# A minibinder on the helical face of a hemerythrin-like protein

The binder covered a largely helical surface, where a phenylalanine and several leucines lay among charged side chains. The target was a hemerythrin-like metal-binding protein from an uncultured Acidobacteriota bacterium, and the binder was a 70-residue design with three helices.

Target sequence: MDELTKLLVKWDKSYETGIETIDNQHRTLIEMIAKFQRGVFEGKTREQLPGLLDRLITYAKYHFQWEEQMLEEKQYPELDKHRKGHRMLTDQIVDFQKRLEAGKAVAGAEVLRFLRHWITDHILETDFRYARYLREKQTPPPVSSIVSG

Starting binder: SFEWIKDEFKDASPEELVRLFRNFKREVDASDDAGDYREDFREVGEAFARLLREKGDDPDAEREFRRIVR

In silico complex, binder last:
Amino acid sequence: MDELTKLLVKWDKSYETGIETIDNQHRTLIEMIAKFQRGVFEGKTREQLPGLLDRLITYAKYHFQWEEQMLEEKQYPELDKHRKGHRMLTDQIVDFQKRLEAGKAVAGAEVLRFLRHWITDHILETDFRYARYLREKQTPPPVSSIVSG
Amino acid sequence: SFEWIKDEFKDASPEELVRLFRNFKREVDASDDAGDYREDFREVGEAFARLLREKGDDPDAEREFRRIVR
């Protein structure tokens, strides 16, 4: 898997969990990051970064609330672990905001690397895990599998 | 990948490609731990080099690009 492909954040079918509302929200997040990514190459990091962080944390909290409520209603057994992953993102975004407010340097490449790793790891590992759980819960195992196992 | 950079910057002149890559290098160099981003810088640089070559002869742009990747 090409690291550059993952650095160049762009919505792709491989991110689809199969849950349309979730996939649309993930697309929105990825498109915010991709717009910032282009701004880094265009030399607009300082202009765009505070607004990105504000918009990103606001939309991410909305998305996390929707996702966590859905998982709670579905009785997803790893919900607490999933919430912890969400808190890690919001804590890091707040840390970036605090560094900017204190006049400290925050490099665009640093933000992009964090966001790329977090969003791809979260979607492709954590979100796919609950999507698989939900699909398997709705597709009962064959009778032979139940008896043997 | 090269395809994303090609899609995003396909209409950029050789001079503009150099400027875009210089901006990216500046962001990498500003990181507290530039070593963690060296692989990203290398891969982006290879993609820009390929796109610059596909746009044809521009010795000044190629020379400046080589300065940036050094």

All structures and binding outcomes here were computed, not measured. Each mutant was compared with the template, the best design up to that point. Replacements always refer to the binder.

## The central phenylalanine and flanking arginines

Introducing F24->M gave a decline in predicted binding. On helix 2, the phenylalanine had packed against target L7 and F41; methionine kept F41 but exchanged L7 for V40. A broad, rigid ring may have bridged this patch better than a flexible chain.

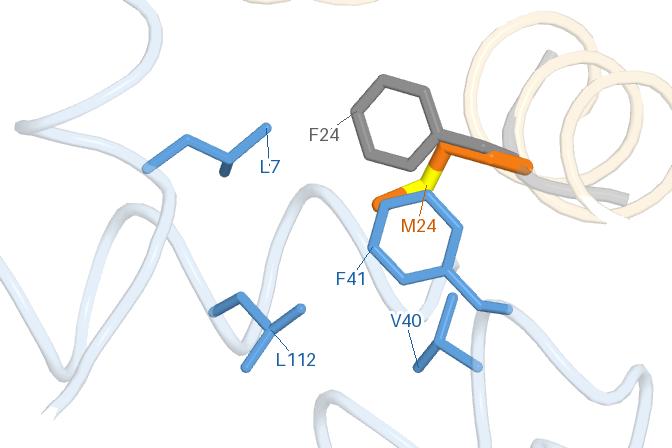
F24->M near target L7, V40, F41 and L112, with the old side chain gray, the new one orange and target residues blue. Dashes in these pictures mark polar contacts in a single prediction; the description keeps to bonds found in a majority of the models.

The prediction for D40->Y was a loss in affinity. This helix 3 aspartate had touched target L7 and formed salt bridges with target R113 and R116. Tyrosine preserved only the leucine contact, suggesting that the negative charge was useful.

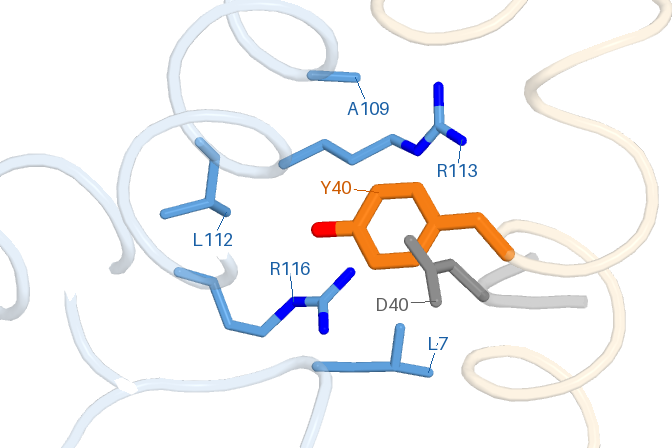
D40->Y beside target L7, R113 and R116.

Given E8->D, binding was expected to be diminished. The glutamate on helix 1 had formed a salt bridge and a backbone hydrogen bond with target R38. Aspartate, one carbon shorter, merely rested against it, apparently lacking the reach. Binder W4 also lost target F41, and binder E43 approached the like-charged target E3.

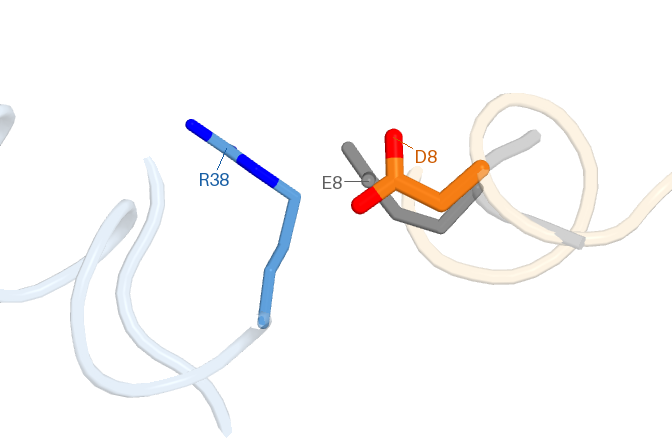
E8->D beside target R38.

With F9->Y, L20->I and S31->D together, the binder was predicted to hold the target far less strongly. Binder F9 and L20 had both packed on target F41, while loop residue S31 grazed target A107 and E110. No reliable pose emerged, so added polarity, altered branching and charge repulsion remained inseparable possibilities.

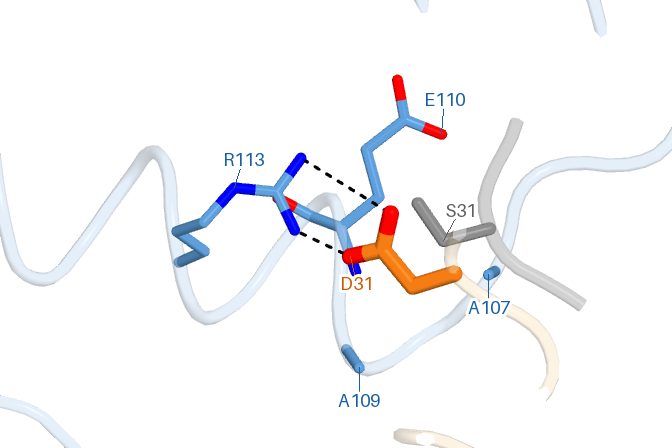
S31->D near target A107, A109, E110 and R113.

The D36->A mutant was predicted to bind better and became the template. This helix 3 position hydrogen-bonded to target R113 through its backbone, which alanine could do equally well. Binder F9 gained a contact with target R38. Alanine's preference for helices may have helped, though the local contacts did not explain the gain.

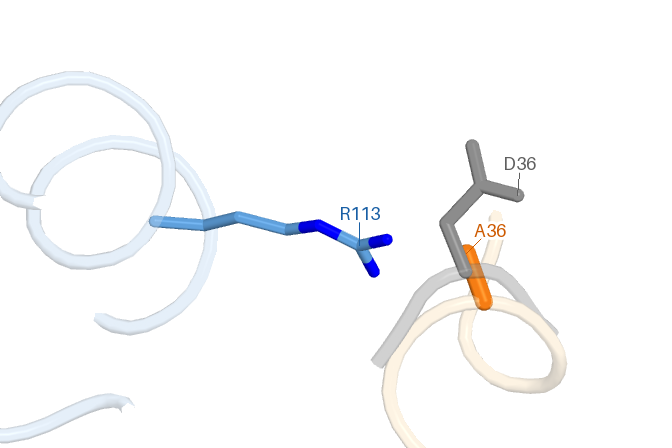
D36->A beside target R113.

## Helix 2 and the neighbouring contacts

Upon N23->F, E27->L and V28->A, the modelled complex formed far less readily, with no dependable pose. Binder N23 had hydrogen-bonded to the backbone of target F41, and binder E27 to target T45 and the backbone of G108; binder V28 had only brushed target A109. The new side chains could supply none of those bonds, a plausible cause of the loss.

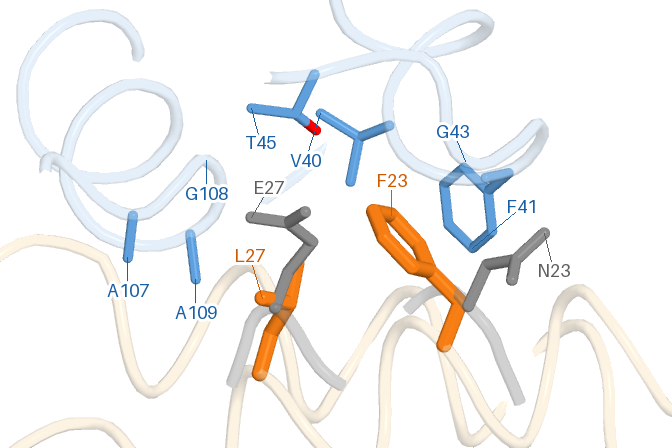
E27->L and N23->F laid onto the earlier pose, near target V40, F41, G43, T45 and G108.

Introducing S1->Q, I5->R and E8->L lowered predicted binding. Positions 1 and 5 lost their contacts with target L8, while the new leucine packed on target R38 and E42 without a salt bridge. The pose shifted, taking binder W4 off target Q37 and F41. New salt bridges elsewhere, including binder R50 to target E3, apparently did not compensate.

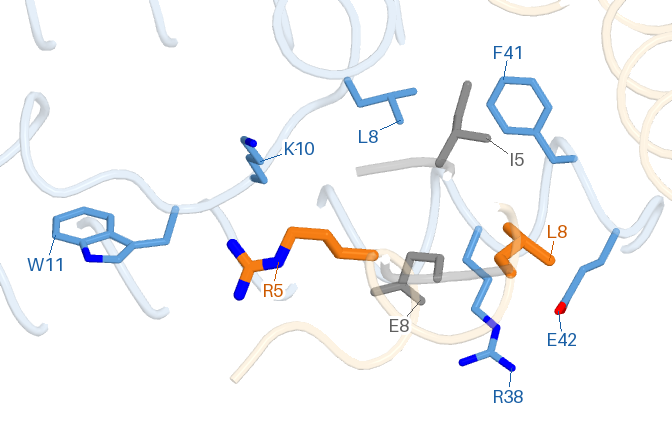
E8->L and I5->R near target L8, K10, R38, F41 and E42.

For E27->I alone, the forecast was a large loss in affinity. No credible pose remained. Isoleucine could not reproduce the glutamate's hydrogen bonds to target T45 and G108, which probably helped fix helix 2 in this orientation.

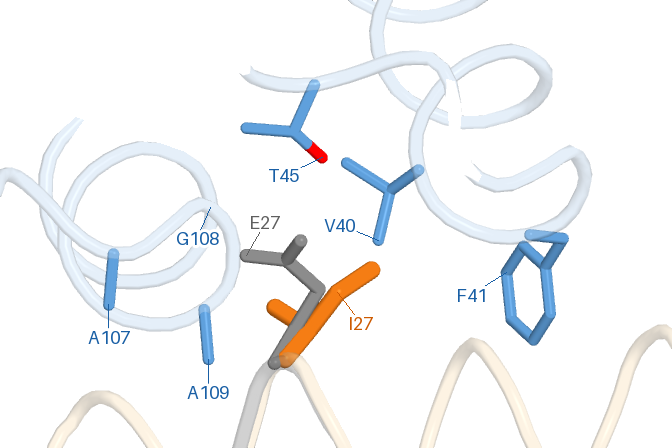
E27->I laid onto the earlier pose, near target V40, T45 and G108.

Given F24->M, E27->F and E39->S, expected binding was about unaltered, and the template was retained. The pose shifted, and binder F27 packed on target L7, F41, A109, L112, R113 and R116. Binder M24 held target L7 and F41, position 39 still made no lasting contact, and binder W4 lost target Q37, R38 and F41. A large ring at 27 thus seemed able to offset the missing glutamate bonds in a different arrangement.

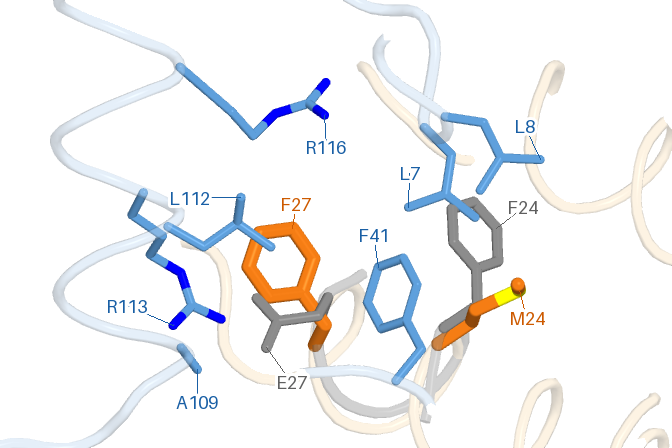
E27->F and F24->M, with the old binder laid onto the new pose, near target L7, F41, L112, R113 and R116.

Edited by N23->I, the binder was predicted to bind far less strongly and had no well-defined pose. Asparagine had fitted against target F41 and G43 while bonding to the F41 backbone. As with the earlier phenylalanine, a nonpolar side chain presumably left that backbone without its partner.

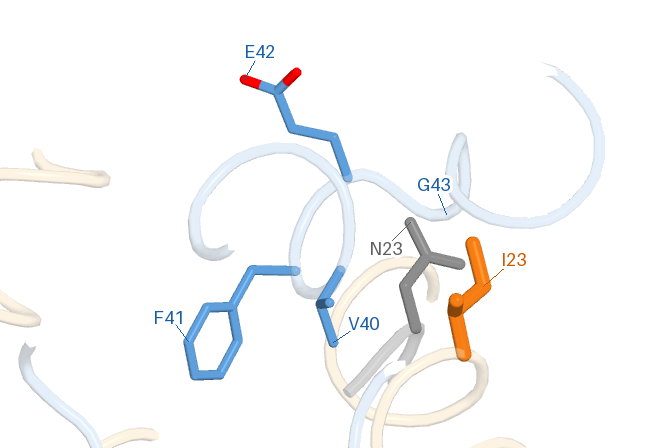
N23->I near target V40, F41, E42 and G43.

The mutant combining E8->D, F24->R and A36->I was dropped, with far worse predicted binding. No trustworthy pose was found. It repeated the unfavorable shortening beside target R38, put a charge where a ring had met target L7 and F41, and introduced a branched residue near target R113. Their separate effects were unresolved.

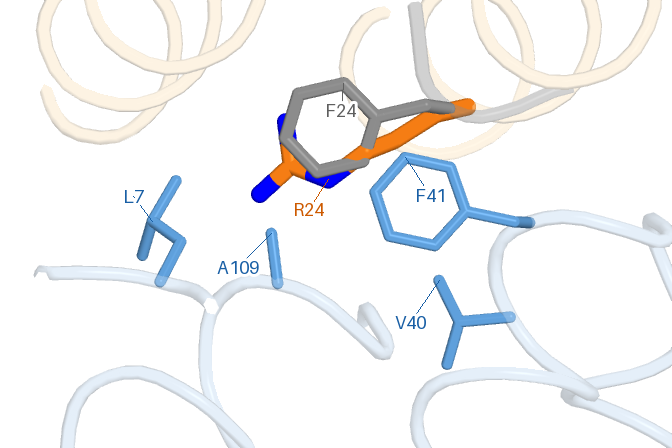
F24->R near target L7, V40, F41 and A109.

## Helix 1 and the rim of the interface

Upon E8->M, L20->P and D40->E, the modelled complex formed more readily, and this mutant became the template. Binder M8 gave up the salt bridge but packed on both target R38 and F41. Binder P20 kept target F41 while releasing E42. In the preceding template, binder D40 had retained only its contact with target L7; the longer glutamate also paired with target R113 and R116. Both added packing and restored salt bridges could have contributed.

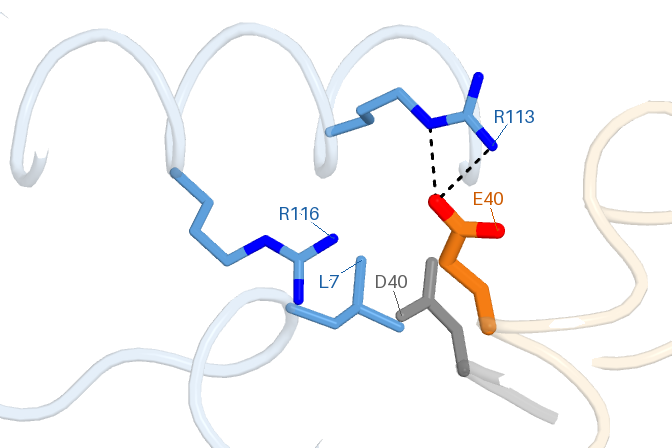
D40->E beside target L7, R113 and R116.

Introducing W4->L, E40->D and E43->Y brought a steep decline in predicted binding. The tryptophan had spanned target L8, Q37, R38 and F41, whereas leucine reached only L8 and K10. Both helix 3 replacements lost salt bridges to target R116, and binder Y43 touched target E3 instead of L4 and L7. The pose shifted, perhaps because both regions had loosened.

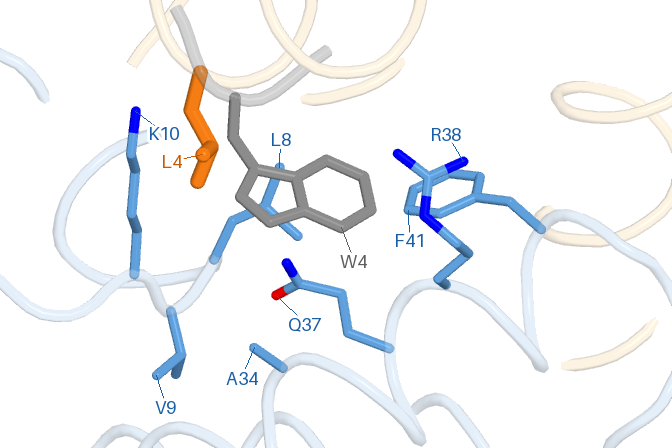
W4->L near target L8, K10, Q37, R38 and F41.

The prediction for A12->R was a large loss in affinity. Neither residue at this loop position made lasting contact with the target. Elsewhere, binder S1, W4 and A30 lost target L8, R38 and A107, respectively, while binder F24 and E40 gained some packing. These scattered changes did not explain so large an effect.

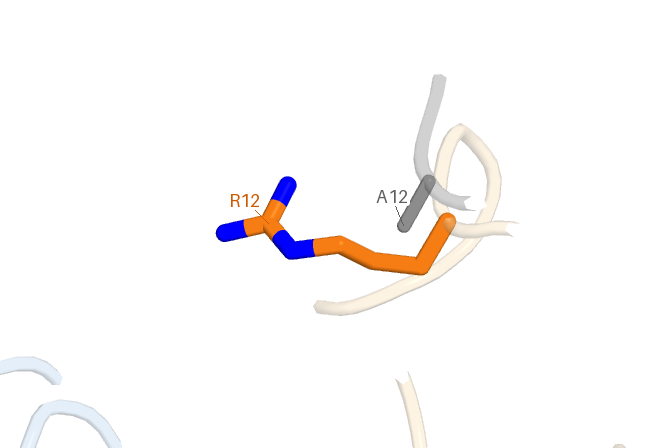
A12->R, with no target residue close enough to be drawn.

Given S1->A, W4->V and M8->E, binding was expected to be diminished. Binder E8 recovered its salt bridge to target R38 but lacked methionine's contact with F41. Binder A1 barely reached the target, and V4 touched only target L8. For a second time, a smaller residue at position 4 accompanied a poorer result, although neither mutant isolated it.

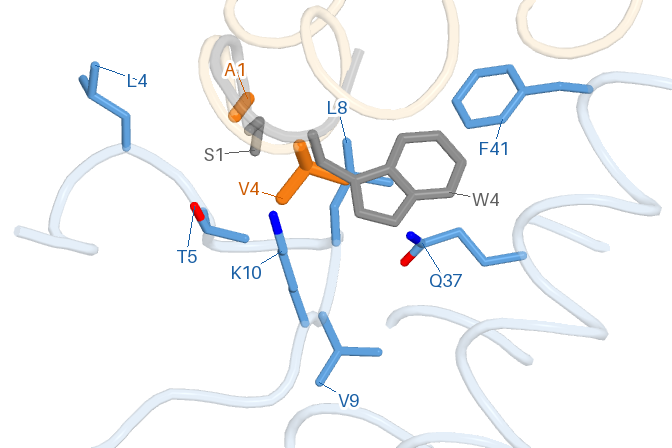
W4->V and S1->A near target L4, L8, Q37 and F41.

With I5->L, S13->T and S31->V, the binder was predicted to bind more strongly, and all three were kept. Binder L5 added target F41 to its contact with L8, V31 packed against target A107 where serine had only grazed it, and T13 remained off the interface. Binder F2 and W4 gained target L4 and V9, respectively, and binder S1 exchanged packing on target L8 for a backbone hydrogen bond. The gain plausibly reflected fuller nonpolar coverage.

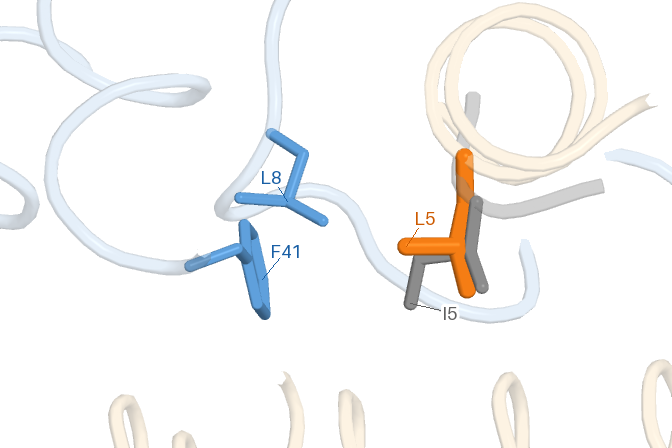
I5->L beside target L8 and F41.

## What this target wants from a binder

That mutant was the best overall, with a confidently modelled interface and far better predicted binding than the start. It carried I5->L, E8->M, S13->T, L20->P, S31->V, D36->A and D40->E.

Final binder: SFEWLKDMFKDATPEELVRPFRNFKREVDAVDDAGAYREEFREVGEAFARLLREKGDDPDAEREFRRIVR

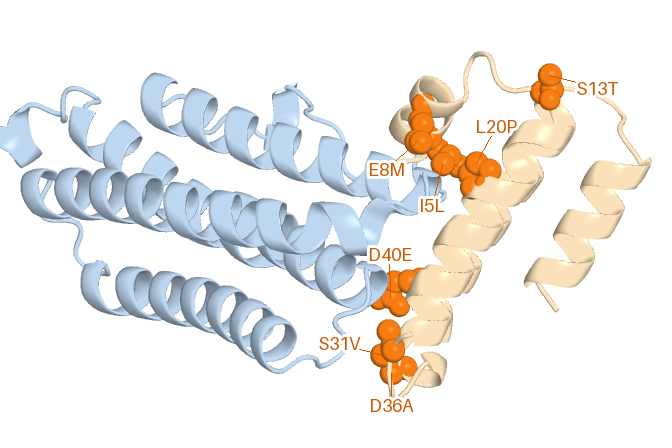
The final complex, with the target pale blue, the binder pale orange and side chains differing from the start as orange spheres.

The predictions favored a nonpolar cluster around target F41, supplied by binder W4, L5, M8, F9, P20, F24, V44 and F48, with large rings at positions 4 and 24. Beside it, they favored the hydrogen-bonding side chains N23 and E27. Near target R113 and R116, they preferred an acid at binder position 40, glutamate in the best design, while alanine sufficed at 36.

They argued against shrinking binder W4, placing aspartate at 8, neutralizing position 40, or putting branched hydrocarbons at 23 or 27. Phenylalanine at 27 only broke even, in a shifted pose with other replacements. Arginine at 12 was also strongly disfavored, so even a loop position away from the target could not be assumed free to vary.